User: The target is a DUF2147 domain-containing protein from Flavobacteriaceae, possibly just one domain of it, and the binder is a nanobody.

Target: MKKNITLLLLFFTLSISAQDIFGKWQTINNKGEEKSIVKIYEENGVVYGKIIKINDQSKVNALCTECEGDNYNKPILGLVIIKDAVKDGEYYKHGTILDPQNGNTYKLRLALNEKGQLQVRGYLGFIYSTQYWEKVK

Starting nanobody: QVKLQESGGGLVQPGESLTLSCAVSVRIDQSILVGWYRQAPGKQREMVASIIYDGITFYLDSVKGRFTVSRDNTKNTVKLQMNSLKPEDTAIYYCNAEILRDLRLRDYWGQGTQVTVSS

The two are predicted to dock like this:
């Protein structure tokens, strides 16, 4: 009886799961400017991210004129910019991120940091760039 | 504004050494690839040596074993040690930085420094 109560207390202390990457994120560039809101979601274990809001009202009708293929001239609002990422340890990797301003895609790594920010890392060869996005309620 | 300033060029005899230095006006981190290029008269500019933040280096085959690229992040500098210089090393040497920032690749060049190896 008393051992089972002790095990229940241990399970309560271990029951807090880590925050996951899914939901709405405020994108913030390296200058500290808030640019858009991206919804990150999963379908069958595969991670995607869609632009659901553009913070600058004068740009809400912008098109991806530099995009290639199926994304050419799509509205930036509603564009899926994160594709095909999958969980790999503490990271989400093996996917890509599209920059709608230049139409380029980069290898992607996503992770949560200890502050609850989403670390968004894009790679070009051996160099990379990182942004930190803030959770939106 | 990213600025690159080369120094250390000059006139030397064959077999002598020079050290080139490139001062980079922004912090050298994992977003930056810094390289040395050279251009002799009538020739295309060619990569000589480059270095990433992790210390991985790349070299033109004709300079391997003679040239060494290194960086000092506390001084935001990248150096090219050029040993056993030959007349064919005569060129204007340029510092270059490729910077990936906010998922945008940008390319920056210094004004160059002349290296002349007498024949």
């Amino acid at each position: 009886m008393k051992k089972n109560i002790t095990l229940l207390l241990l399970f309560f202390t271990l029951s807090i799961s880590a925050q996951d990457i899914f939901g709405k994120w405020q994108t913030i560039n390296n200058k500290g400017e808030e640019k858009s809101i991206v919804k990150i979601y999963e379908e069958n274990g595969v991670v995607y991210g869609k632009i659901i809001k553009i913070n600058d009202q004068s740009k809400v009708n912008a098109l991806c004129t530099e995009c290639e293929g199926d994304n050419y001239n799509k509205p930036i609002l509603g564009l899926v910019i994160i594709k095909d990422a999958v969980k790999d340890g503490e990271y989400y990797k093996h996917g890509t991120i599209l920059d709608p301003q230049n139409g380029n895609t980069y290898k992607l790594r996503l992770a949560l940091n200890e502050k609850g920010q989403l670390q968004v890392r894009g790679y070009l060869g051996f160099i990379y760039s990182t942004q930190y996005w803030e959770k939106v309620k | 504004q990213v600025k690159l300033q080369e120094s250390g060029g000059g006139l030397v005899q064959p077999g002598e050494s020079l050290t080139l230095s490139c001062a980079v006006s922004v912090r050298i981190d994992q977003s930056i690839l810094v390289g040395w290029y050279r251009q002799a008269p009538g020739k295309q500019r060619e990569m000589v040596a480059s270095i990433i933040y992790d210390g991985i280096t790349f070299y033109l085959d004709s300079v391997k074993g003679r040239f060494t690229v290194s960086r000092d992040n506390t001084k935001n500098t990248v150096k090219l040690q050029m040993n056993s210089l030959k007349p064919e090393d005569t060129a204007i040497y340029y510092c270059n930085a490729e910077i990936l920032r906010d998922l945008r690749l940008r390319d920056y060049w210094g004004q160059g420094t002349q290296v002349t190896v007498s024949s």

How does this design sit on the target?

Reply: The predictions find no reliable placement for it. All structures and binding effects here are computed and would take experiments to confirm. Numbering runs sequentially along each chain, with no antibody scheme. Each mutant is built on and compared with the reference, the best design so far.

User: What does Asp102Gln do in the nanobody's CDR3?

Reply: Asp102 has no dependable contacts to start from. Predicted binding is weaker. The mutant also lacks a settled position, so contacts offer no explanation.

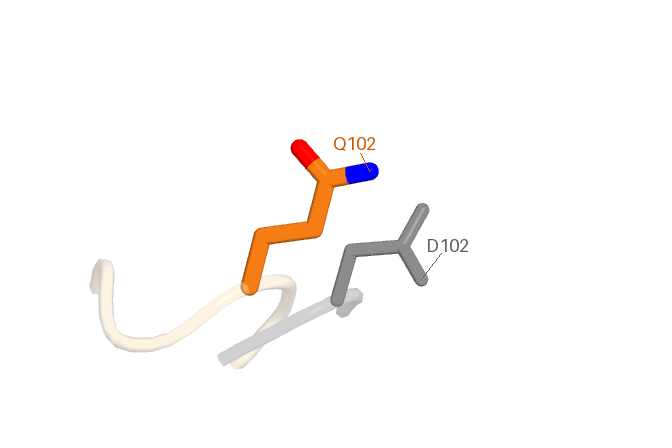
Asp102Gln, with the old binder laid onto the new pose and no target residue near enough to draw; close-ups show old side chains in gray, new ones in orange and target residues in blue. Only one of the repeated predictions is pictured each time, with dashes for its possible hydrogen bonds; the text counts only contacts that most of the models share.

User: And Gln30Pro in CDR1 with Tyr53Ala in CDR2?

Reply: Neither original residue has an established partner. The pair is predicted to be damaging. Placement stays uncertain, and neither replacement can be singled out.

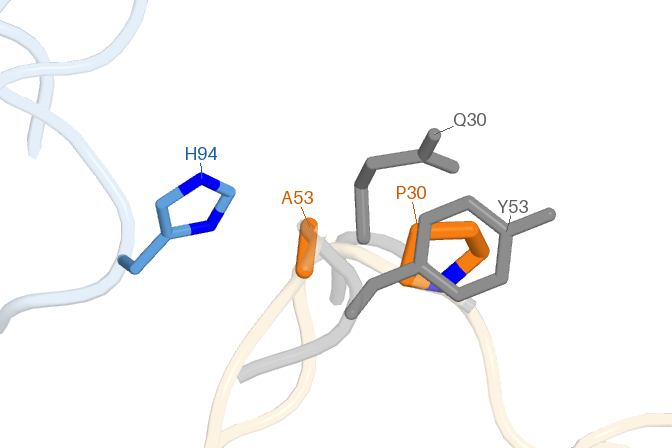
Gln30Pro and Tyr53Ala near target His94, with the old binder laid onto the new pose.

User: What about Ser31Gly in CDR1 with Leu105Ala in CDR3?

Reply: What these residues touch is likewise unknown. Predicted binding is weaker, again without a trustworthy pose to explain it. The starting design remains the reference.

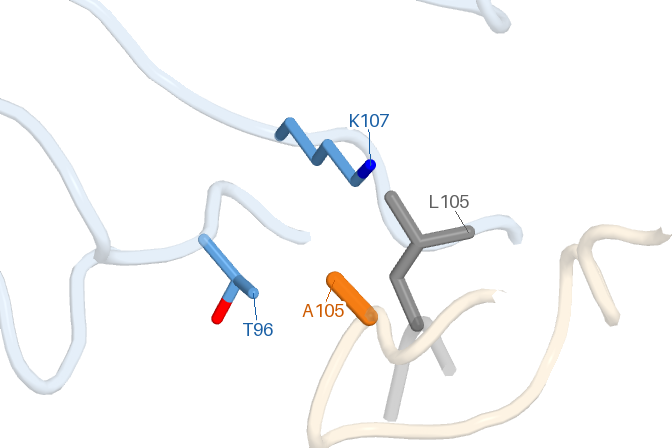
Leu105Ala near target Thr96 and Lys107, with the old binder laid onto the new pose.

User: How does Glu98Leu in CDR3 fare?

Reply: Glu98 has no assignable contacts. Predicted binding is much stronger, and this mutant becomes the reference. The nanobody now takes a defined position, with Leu98 just brushing target Ile127. So faint a contact hardly explains the gain; perhaps removing a charge lets CDR3 settle against a hydrophobic surface.

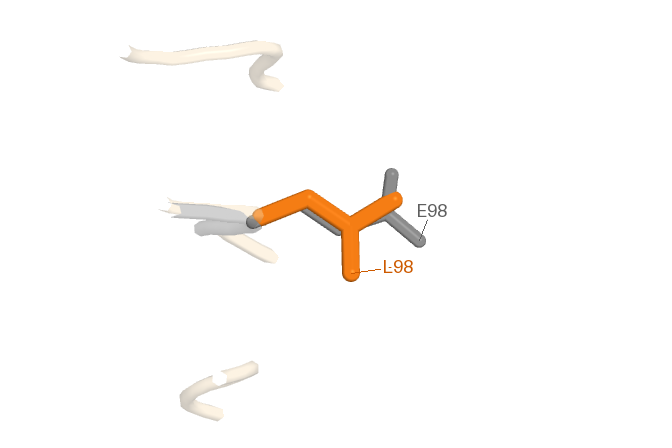
Glu98Leu, with no target residue close enough to draw.

User: What happens with Leu100Phe, in the same loop?

Reply: Leu100 rests against target Tyr106, Ile127, Tyr128 and Ser129. The replacement is predicted to be advantageous and joins Leu98 in the reference. Phe100 keeps those partners and adds target Tyr123 and Leu124, while binder Arg104 comes to lie against target Gln101. The broader ring probably fills this aromatic and aliphatic patch more completely.

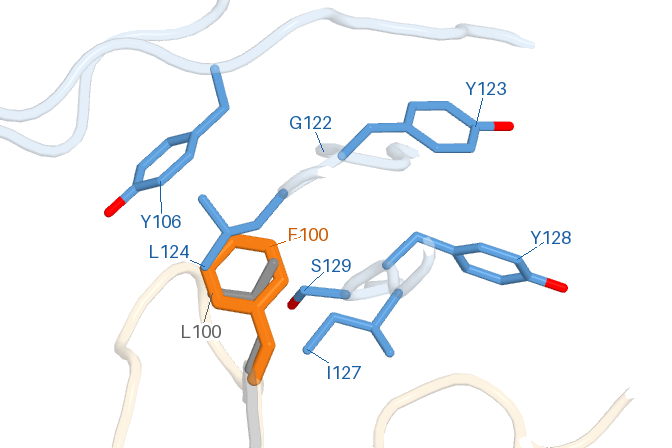
Leu100Phe among target Tyr106, Tyr123, Leu124, Ile127, Tyr128 and Ser129.

User: And Ser31Arg together with Leu103Ala?

Reply: Ser31 grazes target Ile127 and Tyr128. Leu103, in CDR3, nestles against target Ile97, Asp99 and Tyr106, and its backbone hydrogen-bonds to target Asn102, Tyr106 and Ser129. Predicted binding is much weaker, and the pose becomes unreliable. Lost leucine packing or added arginine bulk could be responsible.

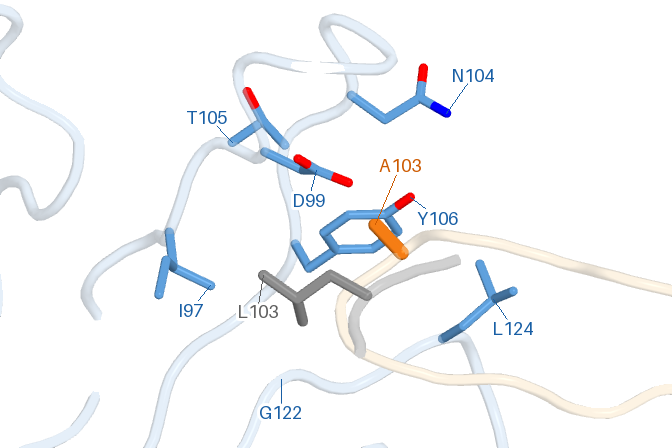
Leu103Ala near target Ile97, Asp99 and Tyr106, with the mutant laid onto the earlier pose.

User: What about Ile52Tyr in CDR2 with Asp102His?

Reply: Ile52 leans on target Phe126. Binder Asp102 lies against target Asn29 and Asn30, hydrogen-bonds to the Asn30 backbone and to Gln131, and bonds through its own backbone to Ser129. The combination is predicted to be severely damaging. No dependable placement survives. Either ring might crowd its site, and histidine may disrupt the polar network, but the effects cannot be separated.

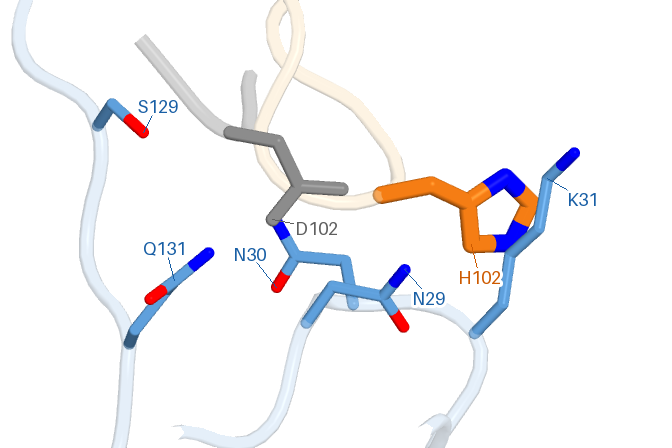
Asp102His near target Asn29, Asn30, Ser129 and Gln131, with the mutant laid onto the earlier pose.

User: What does Ser31Arg do alone?

Reply: Serine makes only its glancing contacts with target Ile127 and Tyr128. Predicted binding is far weaker with arginine, and the defined pose disappears. A long, charged side chain probably fits poorly beside these residues. Since this replacement suffices for a large loss, the earlier pair leaves the cost of Leu103Ala unknown.

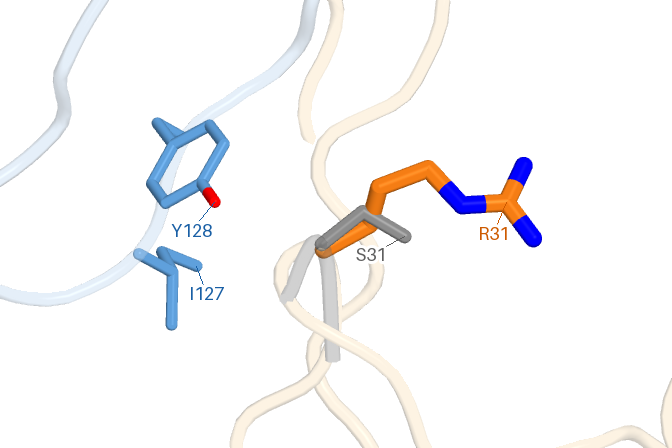
Ser31Arg beside target Ile127 and Tyr128.

User: And the flanking replacements, Gln30Ser and Ile32Val?

Reply: Gln30 rests on target Tyr128 and shares a backbone-to-backbone hydrogen bond with it, while Ile32 skims target Ile127. Together they give stronger predicted binding, so both enter the reference. Ser30 and Val32 make the same contacts as before, leaving the gain unexplained. Smaller side chains may seat CDR1 more comfortably, though neither can take the credit alone.

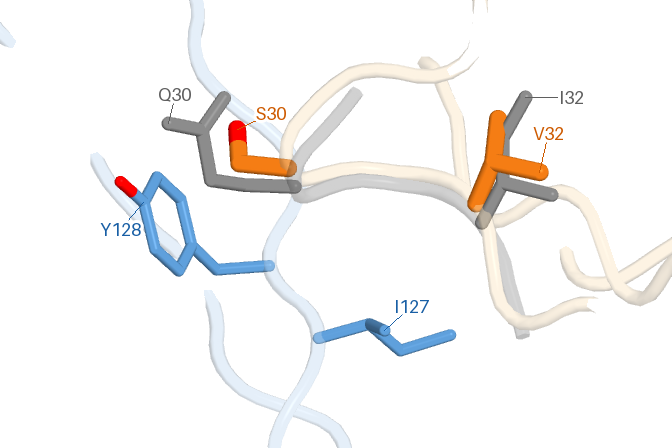
Gln30Ser and Ile32Val beside target Ile127 and Tyr128.

User: How about Arg104Ser in CDR3?

Reply: Arg104 lies along target Gln101 and hydrogen-bonds to it. The replacement is predicted to be highly damaging. The nanobody no longer settles reliably, plausibly because serine is too short to supply that packing and bond.

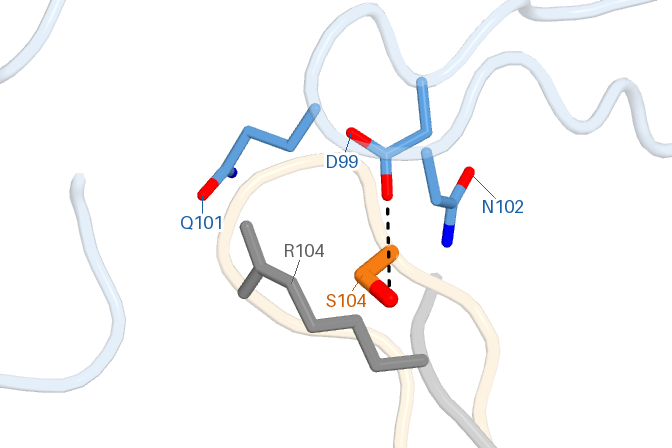
Arg104Ser near target Asp99, Gln101 and Asn102.

User: What does Tyr53Phe change?

Reply: Tyr53 makes marginal contact with target Tyr128. The replacement is predicted to be tolerated, with essentially no change, and is not carried forward. Phe53 sits more fully against Tyr128, but the similar result suggests that the hydroxyl matters little.

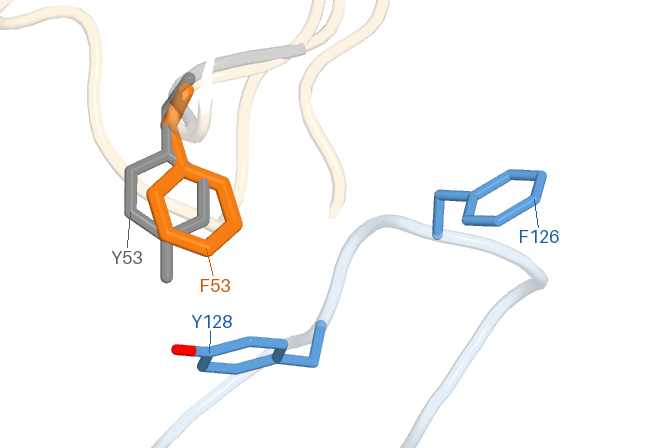
Tyr53Phe beside target Phe126 and Tyr128.

User: And Leu33Glu in CDR1?

Reply: Leu33 lightly touches target Ile127. Predicted binding is much weaker. The nanobody adopts a different pose, where Glu33 forms a salt bridge with target Lys107. A carboxylate may be unwelcome beside Ile127, and the new ion pair apparently fails to compensate.

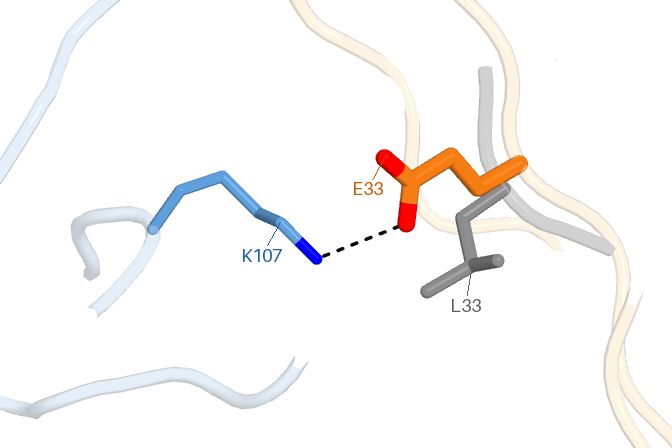
Leu33Glu near target Lys107, with the old binder laid onto the new pose.

User: What happens with Asp102Tyr?

Reply: Binder Asp102 has its network with target Asn29, Asn30, Ser129 and Gln131. With tyrosine, predicted binding is weaker. Packing against both asparagines and the backbone bond to Ser129 persist, but the bonds to the Asn30 backbone and Gln131 vanish. A compact carboxylate seems better shaped to make them.

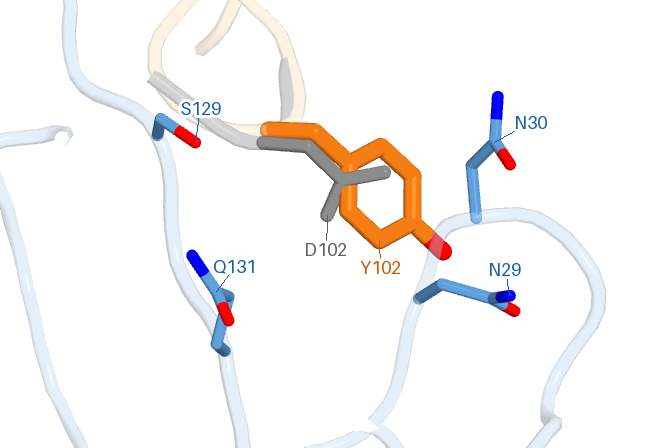
Asp102Tyr among target Asn29, Asn30, Ser129 and Gln131.

User: What about Leu98Ala with Asp102Ser?

Reply: Leu98 brushes target Ile127, and binder Asp102 holds the same polar network. This mutant is predicted to be very damaging. Ala98 still grazes Ile127. Ser102 hydrogen-bonds to target Asn30 and Ser129 but loses Gln131 and the packing against both asparagines. That loss could matter, as could leucine's bulk in supporting the loop.

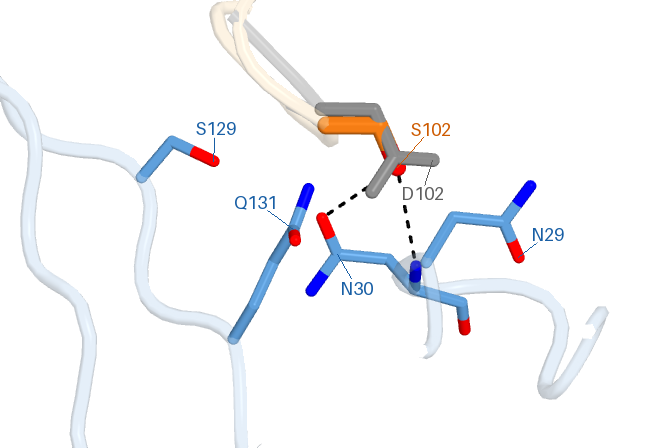
Asp102Ser among target Asn29, Asn30, Ser129 and Gln131.

User: And Leu33Glu combined with Phe58Gly in CDR2?

Reply: Leu33 skims target Ile127, while Phe58 presses against target Phe126. Predicted binding is weaker. Glu33 stays lightly in touch with Ile127, Gly58 has no lasting contact, and binder Ile56 now meets Phe126. The loss is smaller than with Leu33Glu alone, which the contacts do not clearly explain, so the cost of removing Phe58 remains uncertain.

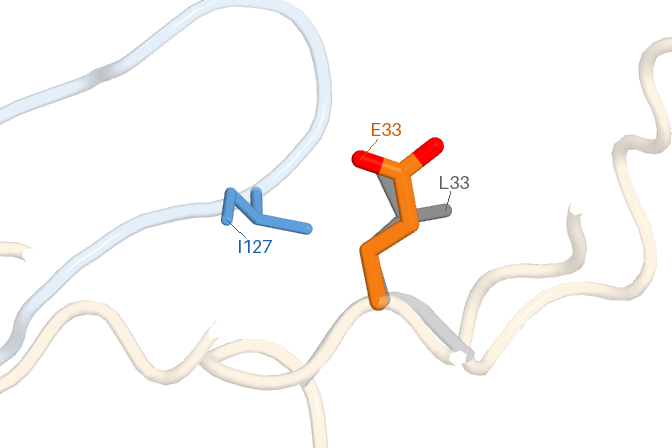
Leu33Glu beside target Ile127.

User: How does Ile52Val fare?

Reply: Ile52 sits against target Phe126. Predicted binding is about the same, and the reference stands. Val52 keeps that contact, and binder Asp102 gains a backbone hydrogen bond to target Asn30. A slightly shorter branched side chain seems sufficient.

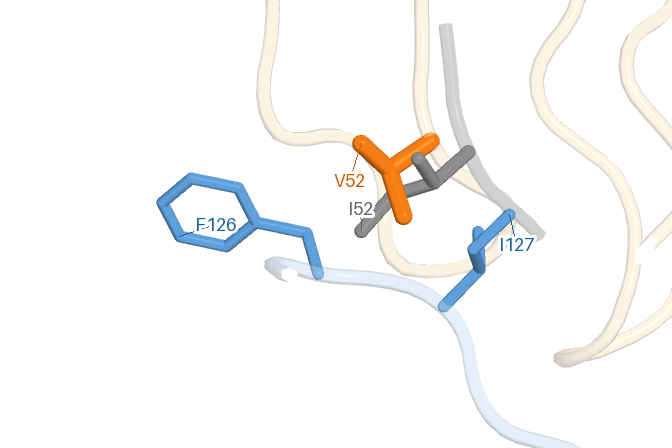
Ile52Val near target Phe126 and Ile127.

User: Which design comes out best overall?

Reply: The one carrying Gln30Ser, Ile32Val, Glu98Leu and Leu100Phe. Its predicted binding is much stronger than the starting design's, with moderate confidence in the modelled interface.

Final nanobody: QVKLQESGGGLVQPGESLTLSCAVSVRIDSSVLVGWYRQAPGKQREMVASIIYDGITFYLDSVKGRFTVSRDNTKNTVKLQMNSLKPEDTAIYYCNALIFRDLRLRDYWGQGTQVTVSS

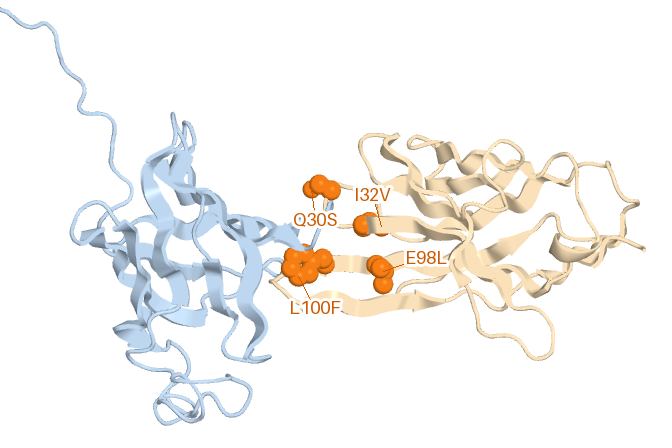
The whole final complex, with the target pale blue, the binder pale orange and side chains that differ from the start as orange spheres.

User: What does this target want from a binder?

Reply: The predictions favor a CDR3 that combines hydrophobic packing with well-placed hydrogen bonds. They prefer leucine to glutamate at binder position 98, and phenylalanine at 100 against target Tyr106, Tyr123, Leu124 and Ile127 through Ser129. Binder Leu103 covers target Ile97 and Tyr106, and Leu105 meets target Leu124, though neither leucine is tested alone. On the polar side, they favor compact Asp102 for target Asn30 and Gln131, and long Arg104 for target Gln101.

Around that core, they favor small Ser30 paired with Val32, with the Ser30 backbone bonded to target Tyr128. Target Phe126 is met by binder Phe58 and by isoleucine or valine at 52, and either tyrosine or phenylalanine serves at 53. They argue against arginine at binder position 31, glutamate at 33, shortening Arg104 to serine, and replacing Asp102, since every mutant altered there has weaker predicted binding, although some carry a second change.